Design review of a minibinder against Peptidase M20 domain-containing protein C757.05c

A surface rich in aspartate and glutamate poses a chemical problem: a binder must cover the nonpolar side chains among them without leaving buried charges unpaired. This site on Peptidase M20 domain-containing protein C757.05c, from Schizosaccharomyces pombe, was such a surface, spread over helix, strand and loop. The structures and binding outcomes described here were all predicted by computer, and none was measured in an experiment.

Target sequence: GPLNFGYLSWGQHSILEQDSVQLISHQSLLPAGDNLISLHKSLVEIESLGGNEVNVSDFLKSYLESKGLTVELQRVSSNPTVRDNVYAYLGSQRNTKVVLTSHIDTVNPFLPYYIEGDKIHGRGSCDAKSSVAAQIFAMLELMSEGKVQEGDLSLLFVVGEEIDGIGMKTVANKLNADWEVAIFGEPTENKLGVGHKGNFRFDVYAHGKACHSGYPQEGFSAIEFLLRQCVKLMDTDLPKSKLLGPSTINIGTIEGGAAANILAAEAKAEVFIRVAEDIETIRDIAEDLFDTEHSEIKVIQYSPPQYLDYDIPGMDTVVLAYATDIPYLSDRKMKIYLFGPGSIREAHGPNEYVTFSQLFEGLNGYKRMVMYNLR

Starting minibinder, 89 residues: DKVEIEVEYNGRTFEYYFETPEKAIRFILRLLERIAKRGAKEVTIEVTSEDPEALERLAEEIIEALEKLGYKSVEITVEGNKVTITAKE

Folding the sequences together gives this model.
């Protein structure tokens, strides 16, 4: 294909329009040639596919130090590659009231940076380098306005969110910094996440005794048993949440049997429950139905729902369908928010983008959330 | 009428929401059996409903179930549209 066409895009207007939008940015509050858009560009142009984050970590260390921040690189791993989280704050006070945090890795594959109309394209342009850039500029602007001081606010950028979660896991276990409020950046269309449902996935294996279908009293149908138990599950009123809505059940696959004239000796179902509340009780229900003399359960995924803070006046809210790194910190005694530019619907796709307005609205949103929580 | 129930036991708190009192009753009675099997020495249940008759019926069913499960001390507090039931072994 025409690689040059992709970079040139018949939208040469997009390059000129983006330059025009840069003229209306916050450039007057920052060093010449250093603004939200230029930082976002730098971040997106540095490839940081999961497992290969070192170049963006090194960039962030240098950038944030140049702004007068104290920066710690937290080594997450050295093999096969160096992977460092980035923790930054004013002065020497490592514990802060508020932390702004997001991840610096991206999903596969890499997508080049380019501007088309009001859209900034590139892998990570939305998820989550838009949040990273907006969070950094929220801090820098609040500093220049005299609204934050040592101990108020820190920045935390982690590796591996899209693949293994090792970055935030290492923070939880080894960073030894305390916060009263954490604001996580992910694409929420600049709305406060109220939470997300949990995931309970399991396989059911039913066992019967084969026999000729004309003499069913001499056997036991695994398919019939499994079907009856699945219907009982679907008829069960599972916990629901005012904020997250209902728990839902999906019998994703069901299979078994050898032939129409033979009672089935074996059957299997794959079940996915999206959990609104009380995953332990839902597991008990599933075990009551399926962990019997005729069947057993194999748990594949077991993660409880996550509830978040959303108490900031005038901000819209959203229930999220995707998982985040938040659970690694959910047992701490603090407020936890989720907020960021752009839509998850575009974020992992082949046409990832964020708009200029979404970036600036995100910046203003982070400033608002920080100031609300420093009150 | 819609019903909200909060249950606290063994240091954990859970919030449930139901479209009808009948669904709430069925769920909570089974949950209390599970909580008792889990060895909870103290359980607190808060029921919120805009329908006073539903609230009373739910409270009566919950109290009866807790007593049947062997909880000997049951205290009740009523505040507007909310009833709080605390049961101890």
């Amino acid at each position: 294909g025409p690689l040059n066409f992709g970079y040139l895009s018949w939208g040469q207007h997009s390059i000129l329009e983006q330059d025009s939008v840069q003229l209306i940015s916050h450039q007057s509050l920052l060093p010449a040639g250093d603004n939200l858009i230029s930082l976002h560009k730098s971040l997106v142009e540095i490839e940081s596919l999961g497992g290969n984050e070192v170049n963006v970590s090194d960039f962030l260390k240098s950038y944030l130090e140049s702004k007068g921040l104290t920066v710690e690189l937290q080594r997450v791993s050295s093999n096969p590659t160096v992977r460092d989280n980035v923790y930054a704050y004013l002065g020497s006070q490592r514990n802060t009231k508020v932390v702004l945090t997001s991840h610096i890795d991206t999903v596969n594959p890499f997508l080049p940076y380019y501007i088309e109309g009001d859209k900034i394209h590139g892998r990570g342009s939305c998820d989550a380098k838009s949040s990273v850039a907006a969070q950094i500029f929220a801090m820098l602007e609040l500093m220049s306005e005299g609204k934050v001081q040592e101990g108020d606010l820190s920045l935390l950028f982690v590796v591996g969110e899209e693949i293994d979660g090792i970055g935030m896991k290492t923070v939880a276990n080894k960073l030894n910094a305390d916060w009263e409020v954490a604001i996580f950046g992910e694409p929420t269309e600049n709305k406060l996440g109220v939470g997300h449902k949990g995931n309970f996935r399991f396989d059911v294996y039913a066992h019967g005794k084969a026999c000729h279908s004309g003499y069913p009293q001499e056997g036991f149908s695994a398919i019939e048993f499994l079907l009856r138990q699945c219907v009982k599950l679907m008829d069960t009123d599972l916990p629901k949440s005012k904020l997250l809505g209902p728990s839902t059940i999906n019998i994703g696959t069901i299979e078994g049997g050898a032939a129409a004239n033979i009672l089935a000796a074996e059957a299997k179902a794959e079940v996915f429950i999206r959990v609104a509340e009380d995953i332990e009780t839902i597991r008990d229900i599933a075990e009551d139905l399926f962990d019997t003399e005729h069947s057993e359960i194999k748990v594949i995924q077991y993660s409880p729902p996550q509830y978040l803070d959303y108490d900031i006046p005038g901000m819209d809210t959203v229930v999220l369908a995707y998982a985040t790194d938040i659970p690694y910190l959910s047992d701490r005694k603090m407020k936890i928010y989720l907020f960021g530019p752009g839509s998850i619907r575009e974020a992992h796709g082949p046409n990832e983008y964020v708009t200029f307005s979404q970036l600036f609205e995100g910046l203003n949103g982070y400033k608002r959330m920080v100031m609300y929580n420093l009150r | 009428d819609k019903v909200e129930i909060e249950v606290e036991y063994n240091g954990r708190t859970f919030e449930y929401y139901f479209e009808t009192p009948e669904k709430a009753i069925r769920f909570i009675l089974r949950l209390l059996e599970r909580i008792a099997k889990r060895g909870a020495k103290e359980v607190t249940i808060e029921v919120t409903s805009e329908d006073p008759e539903a609230l009373e019926r739910l409270a009566e069913e919950i109290i009866e179930a807790l007593e049947k499960l062997g909880y000997k001390s049951v205290e009740i507090t009523v505040e507007g549209n909310k009833v709080t039931i605390t049961a101890k072994e």

Initially, the binder's second strand paired with the target through a backbone hydrogen bond from Y17 to target K240. Its first helix laid F27 against target P239 and T281 and offered arginines to nearby aspartates. Each mutant was made from, and compared with, the running best.

Mutant 1. F to N at position 14 and R to V at position 34 together decreased predicted affinity sharply. Binder F14 had rested on target D278, while R34 had touched target D284 and formed a salt bridge with D288. Either loss may have mattered, but the mutant could not be placed reliably, and the starting design stayed.

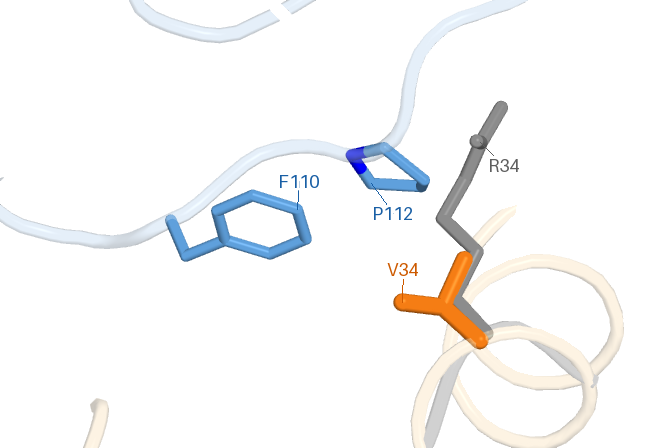
R to V at position 34, with the old binder laid onto the new pose, the old side chain gray, the new one orange and target F110 and P112 blue. Dashes in these pictures mark polar contacts in a single prediction; the discussion ignores those that don't recur across predictions.

Mutant 2. E to R at position 15 was inferior by the score and was dropped. This strand residue had made a backbone hydrogen bond to target E277. Arginine might seem suited to an acidic neighbour, but the mutant's placement was uncertain, leaving the decline unexplained.

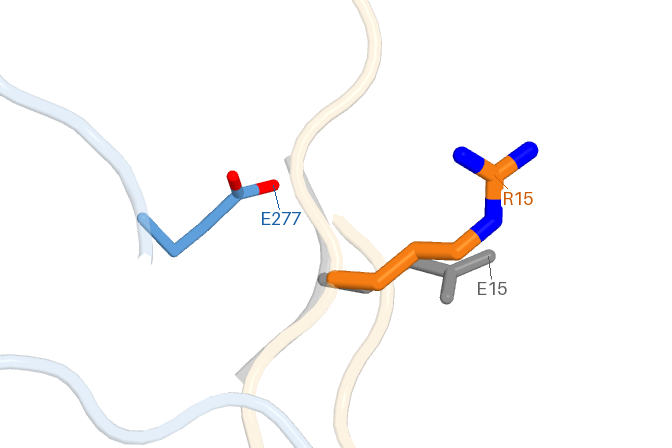
E to R at position 15, beside target E277.

Mutant 3. R to W at position 26 left predicted affinity about the same. The first helix lost its salt bridge to target D237, and tryptophan found no lasting partner. That bridge seemed dispensable, although shifts elsewhere may have compensated. The mutation was not kept.

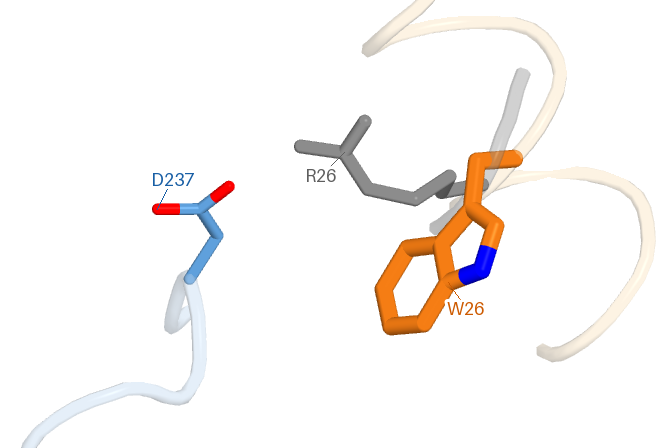
R to W at position 26, with target D237.

Mutant 4. With F to Y at position 14, the score hardly moved. The ring still lay on target D278 and now also reached E277, apparently without net benefit, so phenylalanine remained.

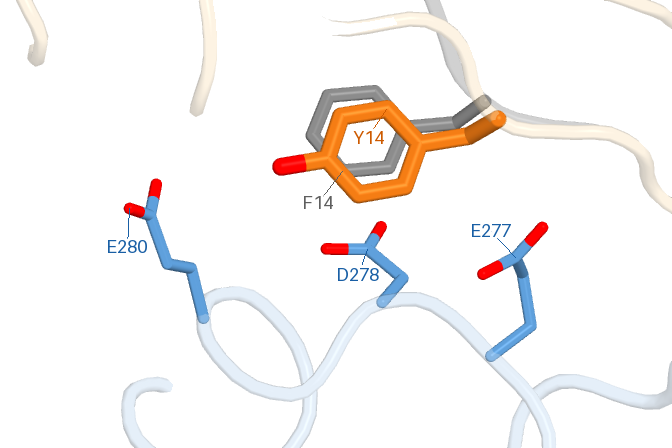
F to Y at position 14, with target E277, D278 and E280.

Mutant 5. T to N at position 20 made no appreciable difference to predicted affinity. Neither version of this loop residue held a steady target contact. Binder K23 gained a salt bridge to target D237, but the starting design remained the running best.

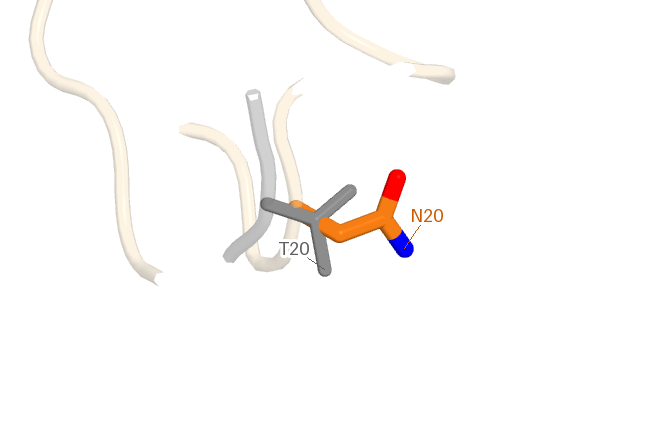
T to N at position 20, with no target residue close enough to draw.

Mutant 6. F to W at position 27 and E to T at position 46 increased predicted affinity, and both were carried forward. The larger ring kept target P239 and T281 and added L238 and I285, while binder F18 settled against target P239. Position 46, in the third strand, had no steady target contact before or after. Better nonpolar coverage was a plausible cause, although neither mutation was tested alone.

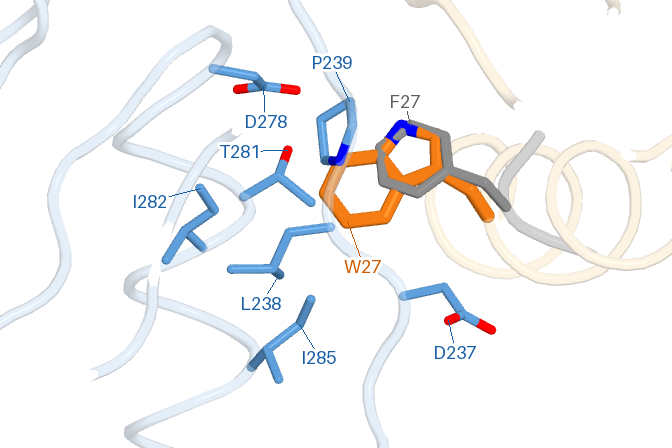
F to W at position 27, with target L238, P239, T281 and I285.

Mutant 7. F to R at position 14, R to Y at position 26 and W to F at position 27 gave a design far inferior by the score. The replaced residues had met target D278, D237 and the patch around P239, respectively. No dependable model of the complex emerged to show which change was responsible, and mutant 6 stood.

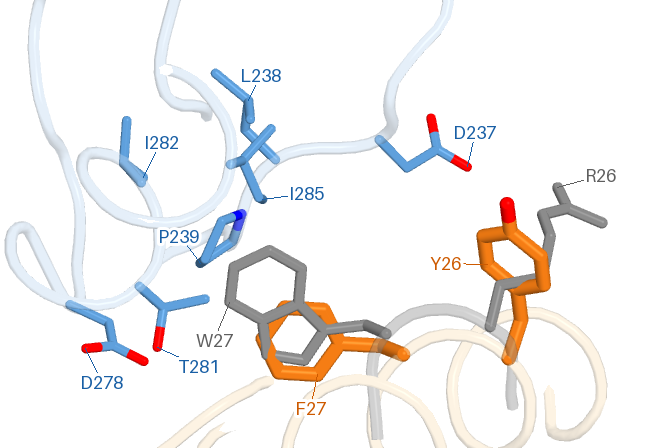
W to F at position 27 and R to Y at position 26, with target D237, P239 and I285.

Mutant 8. K to E at position 2, R to Y at position 26, W to F at position 27 and L to M at position 31 greatly decreased predicted affinity. Binder K2 had lacked a steady partner, but the others were helix contacts, including L31 against target T281. Altering them together may have unsettled the helix, though the resulting pose was too uncertain to tell. The set was discarded.

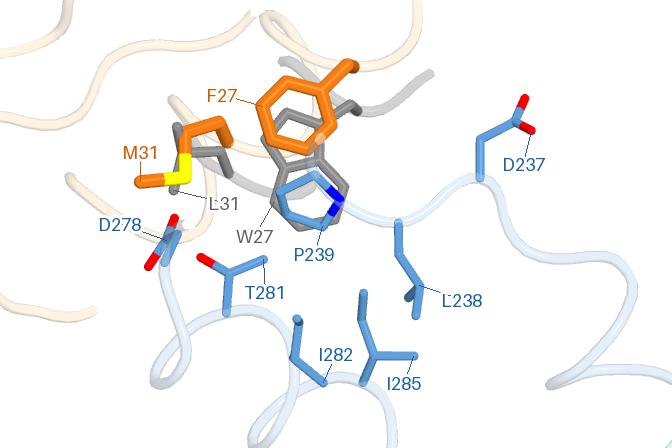
W to F at position 27 and L to M at position 31, with target P239, T281 and I285.

Mutant 9. V to I at position 7 and R to I at position 30 scored about level with the running best and were not retained. Position 7, in the first strand, stayed out of the interface. Binder R30 had leaned on target I285, whereas I30 made no consistent contact, and binder W27 exchanged target T281 for T236.

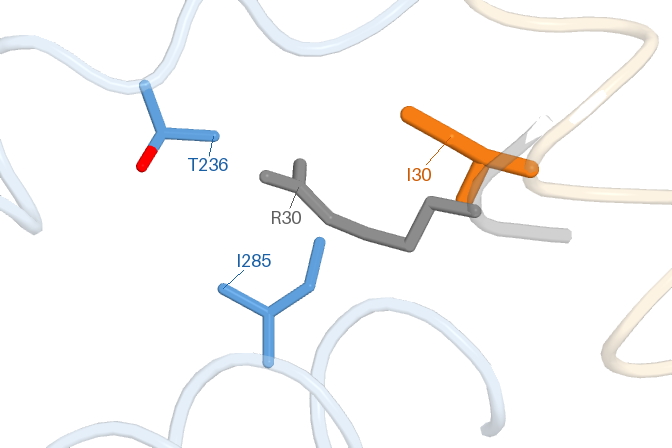
R to I at position 30, with target T236 and I285.

Mutant 10. K to E at position 2, E to T at position 8, A to S at position 24, R to Y at position 26 and W to F at position 27 were together superior by the score and became the running best. Binder E2 gained a salt bridge to target K240, and position 26 traded its bridge with target D237 for packing against T236 and I285. Binder F27 covered what tryptophan had, plus target D278 and I282. Positions 8 and 24 had no steady target contacts, and binder E4 and R12 lost their salt bridges. Mutant 8 had shared the mutations at 2, 26 and 27, so the difference presumably lay in keeping L31 or adding T8 or S24.

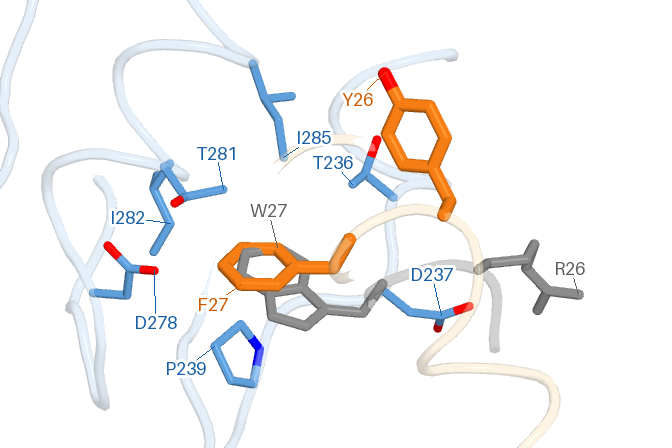
W to F at position 27 and R to Y at position 26, with target T236, P239, I282 and I285.

Mutant 11. After Y to E at position 17, predicted affinity was essentially unchanged, and tyrosine stayed. Glutamate gave up the contacts with target K242 but formed a salt bridge with K240. The backbone hydrogen bond to K240 survived, suggesting that strand pairing mattered more than the choice between these side chains.

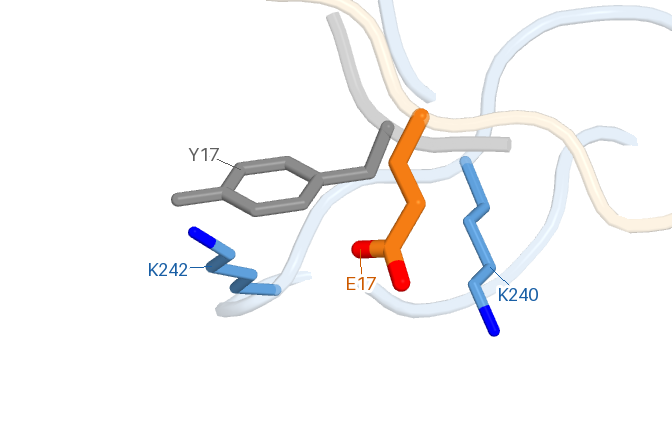
Y to E at position 17, with target K240 and K242.

Mutant 12. L to K at position 29 and I to K at position 63 had little effect on the score and were left behind. These positions, in the first and second helices, did not steadily engage the target in either form, so the added charges apparently found no acidic partner there.

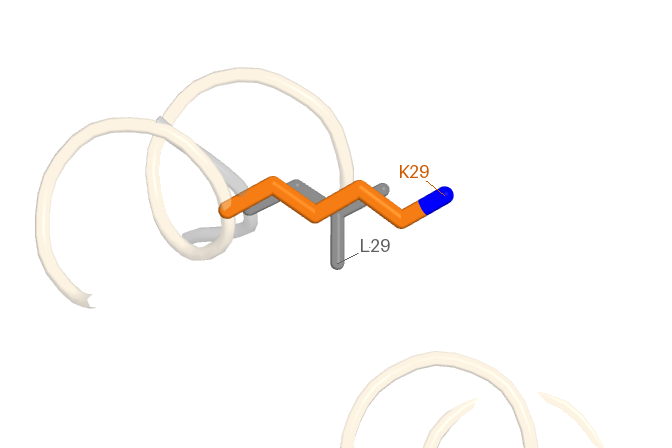
L to K at position 29, with no target residue within drawing range.

Mutant 13. E to T at position 15 was neutral for predicted affinity and was not adopted. Both residues only grazed target E277. Glutamate therefore seemed unnecessary here, although arginine had fared worse in the starting design.

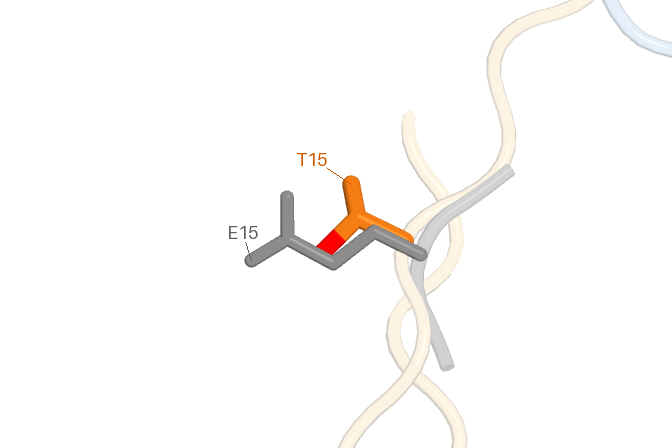
E to T at position 15, with no target residue near enough to show.

Mutant 14. R to I at position 30 and A to E at position 54 increased predicted affinity and were kept. Binder R30 had touched target I285 and formed a salt bridge with D288, whereas I30 lay along the target helix against T281, D284, I285 and D288. Position 54, in the second helix, remained outside the interface. Isoleucine had found no such seat in mutant 9, so its fit probably depended on the surrounding residues, and a contribution from E54 could not be excluded.

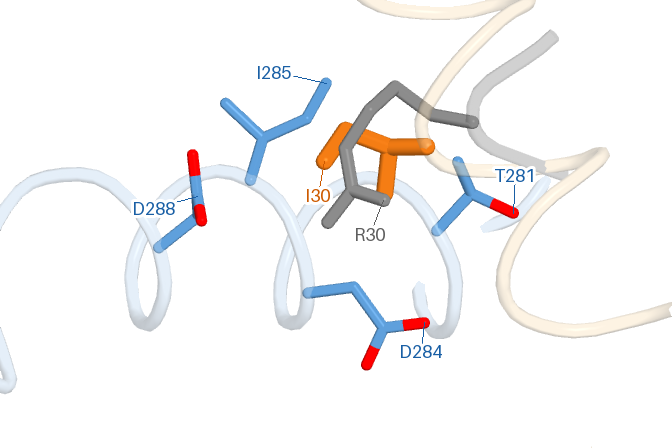
R to I at position 30, with target T281, D284, I285 and D288.

Mutant 14 was the best design overall, far superior to the start by the score, with a confidently predicted interface. It carried E2, T8, S24, Y26, I30, T46 and E54, while position 27 had returned to phenylalanine.

Final sequence: DEVEIEVTYNGRTFEYYFETPEKSIYFILILLERIAKRGAKEVTITVTSEDPEELERLAEEIIEALEKLGYKSVEITVEGNKVTITAKE

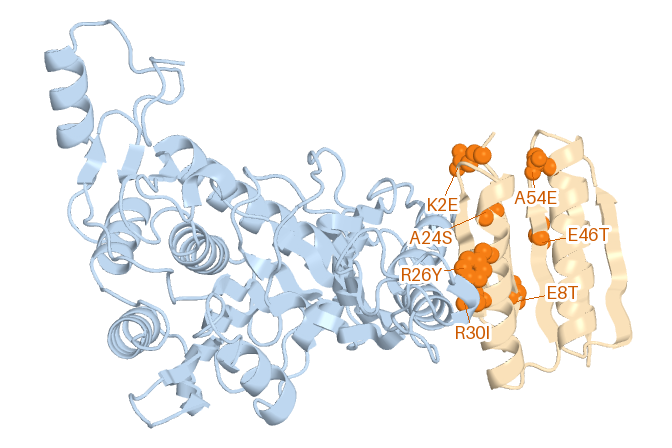
The whole final complex, with the target pale blue, the binder pale orange and side chains that differ from the start as orange spheres.

The predictions favored a paired strand beside a helix with a nonpolar face. On the strand, binder position 17 bonded to the backbone of target K240 and accepted tyrosine or glutamate, while aromatic Y16 and F18 covered target P239. Binder E19, T20 and K23 made backbone hydrogen bonds with target D237. On the helix, the favored combination was aromatic Y26 and F27 with branched, nonpolar I30, gathered around target I285. Beyond them, binder R34 supplied positive charge for target D278, E280 and D284, with R38 also meeting E280.

The predictions did not reward simply adding positive charge against this acidic site. They disfavored arginine at binder position 15, and the combinations that removed the ring at 14 or replaced L31 or R34, although those mutations were never isolated. They favored keeping those residues and treating positions 26, 27 and 30 as one surface, since the same side chains fared differently as the rest of the binder changed.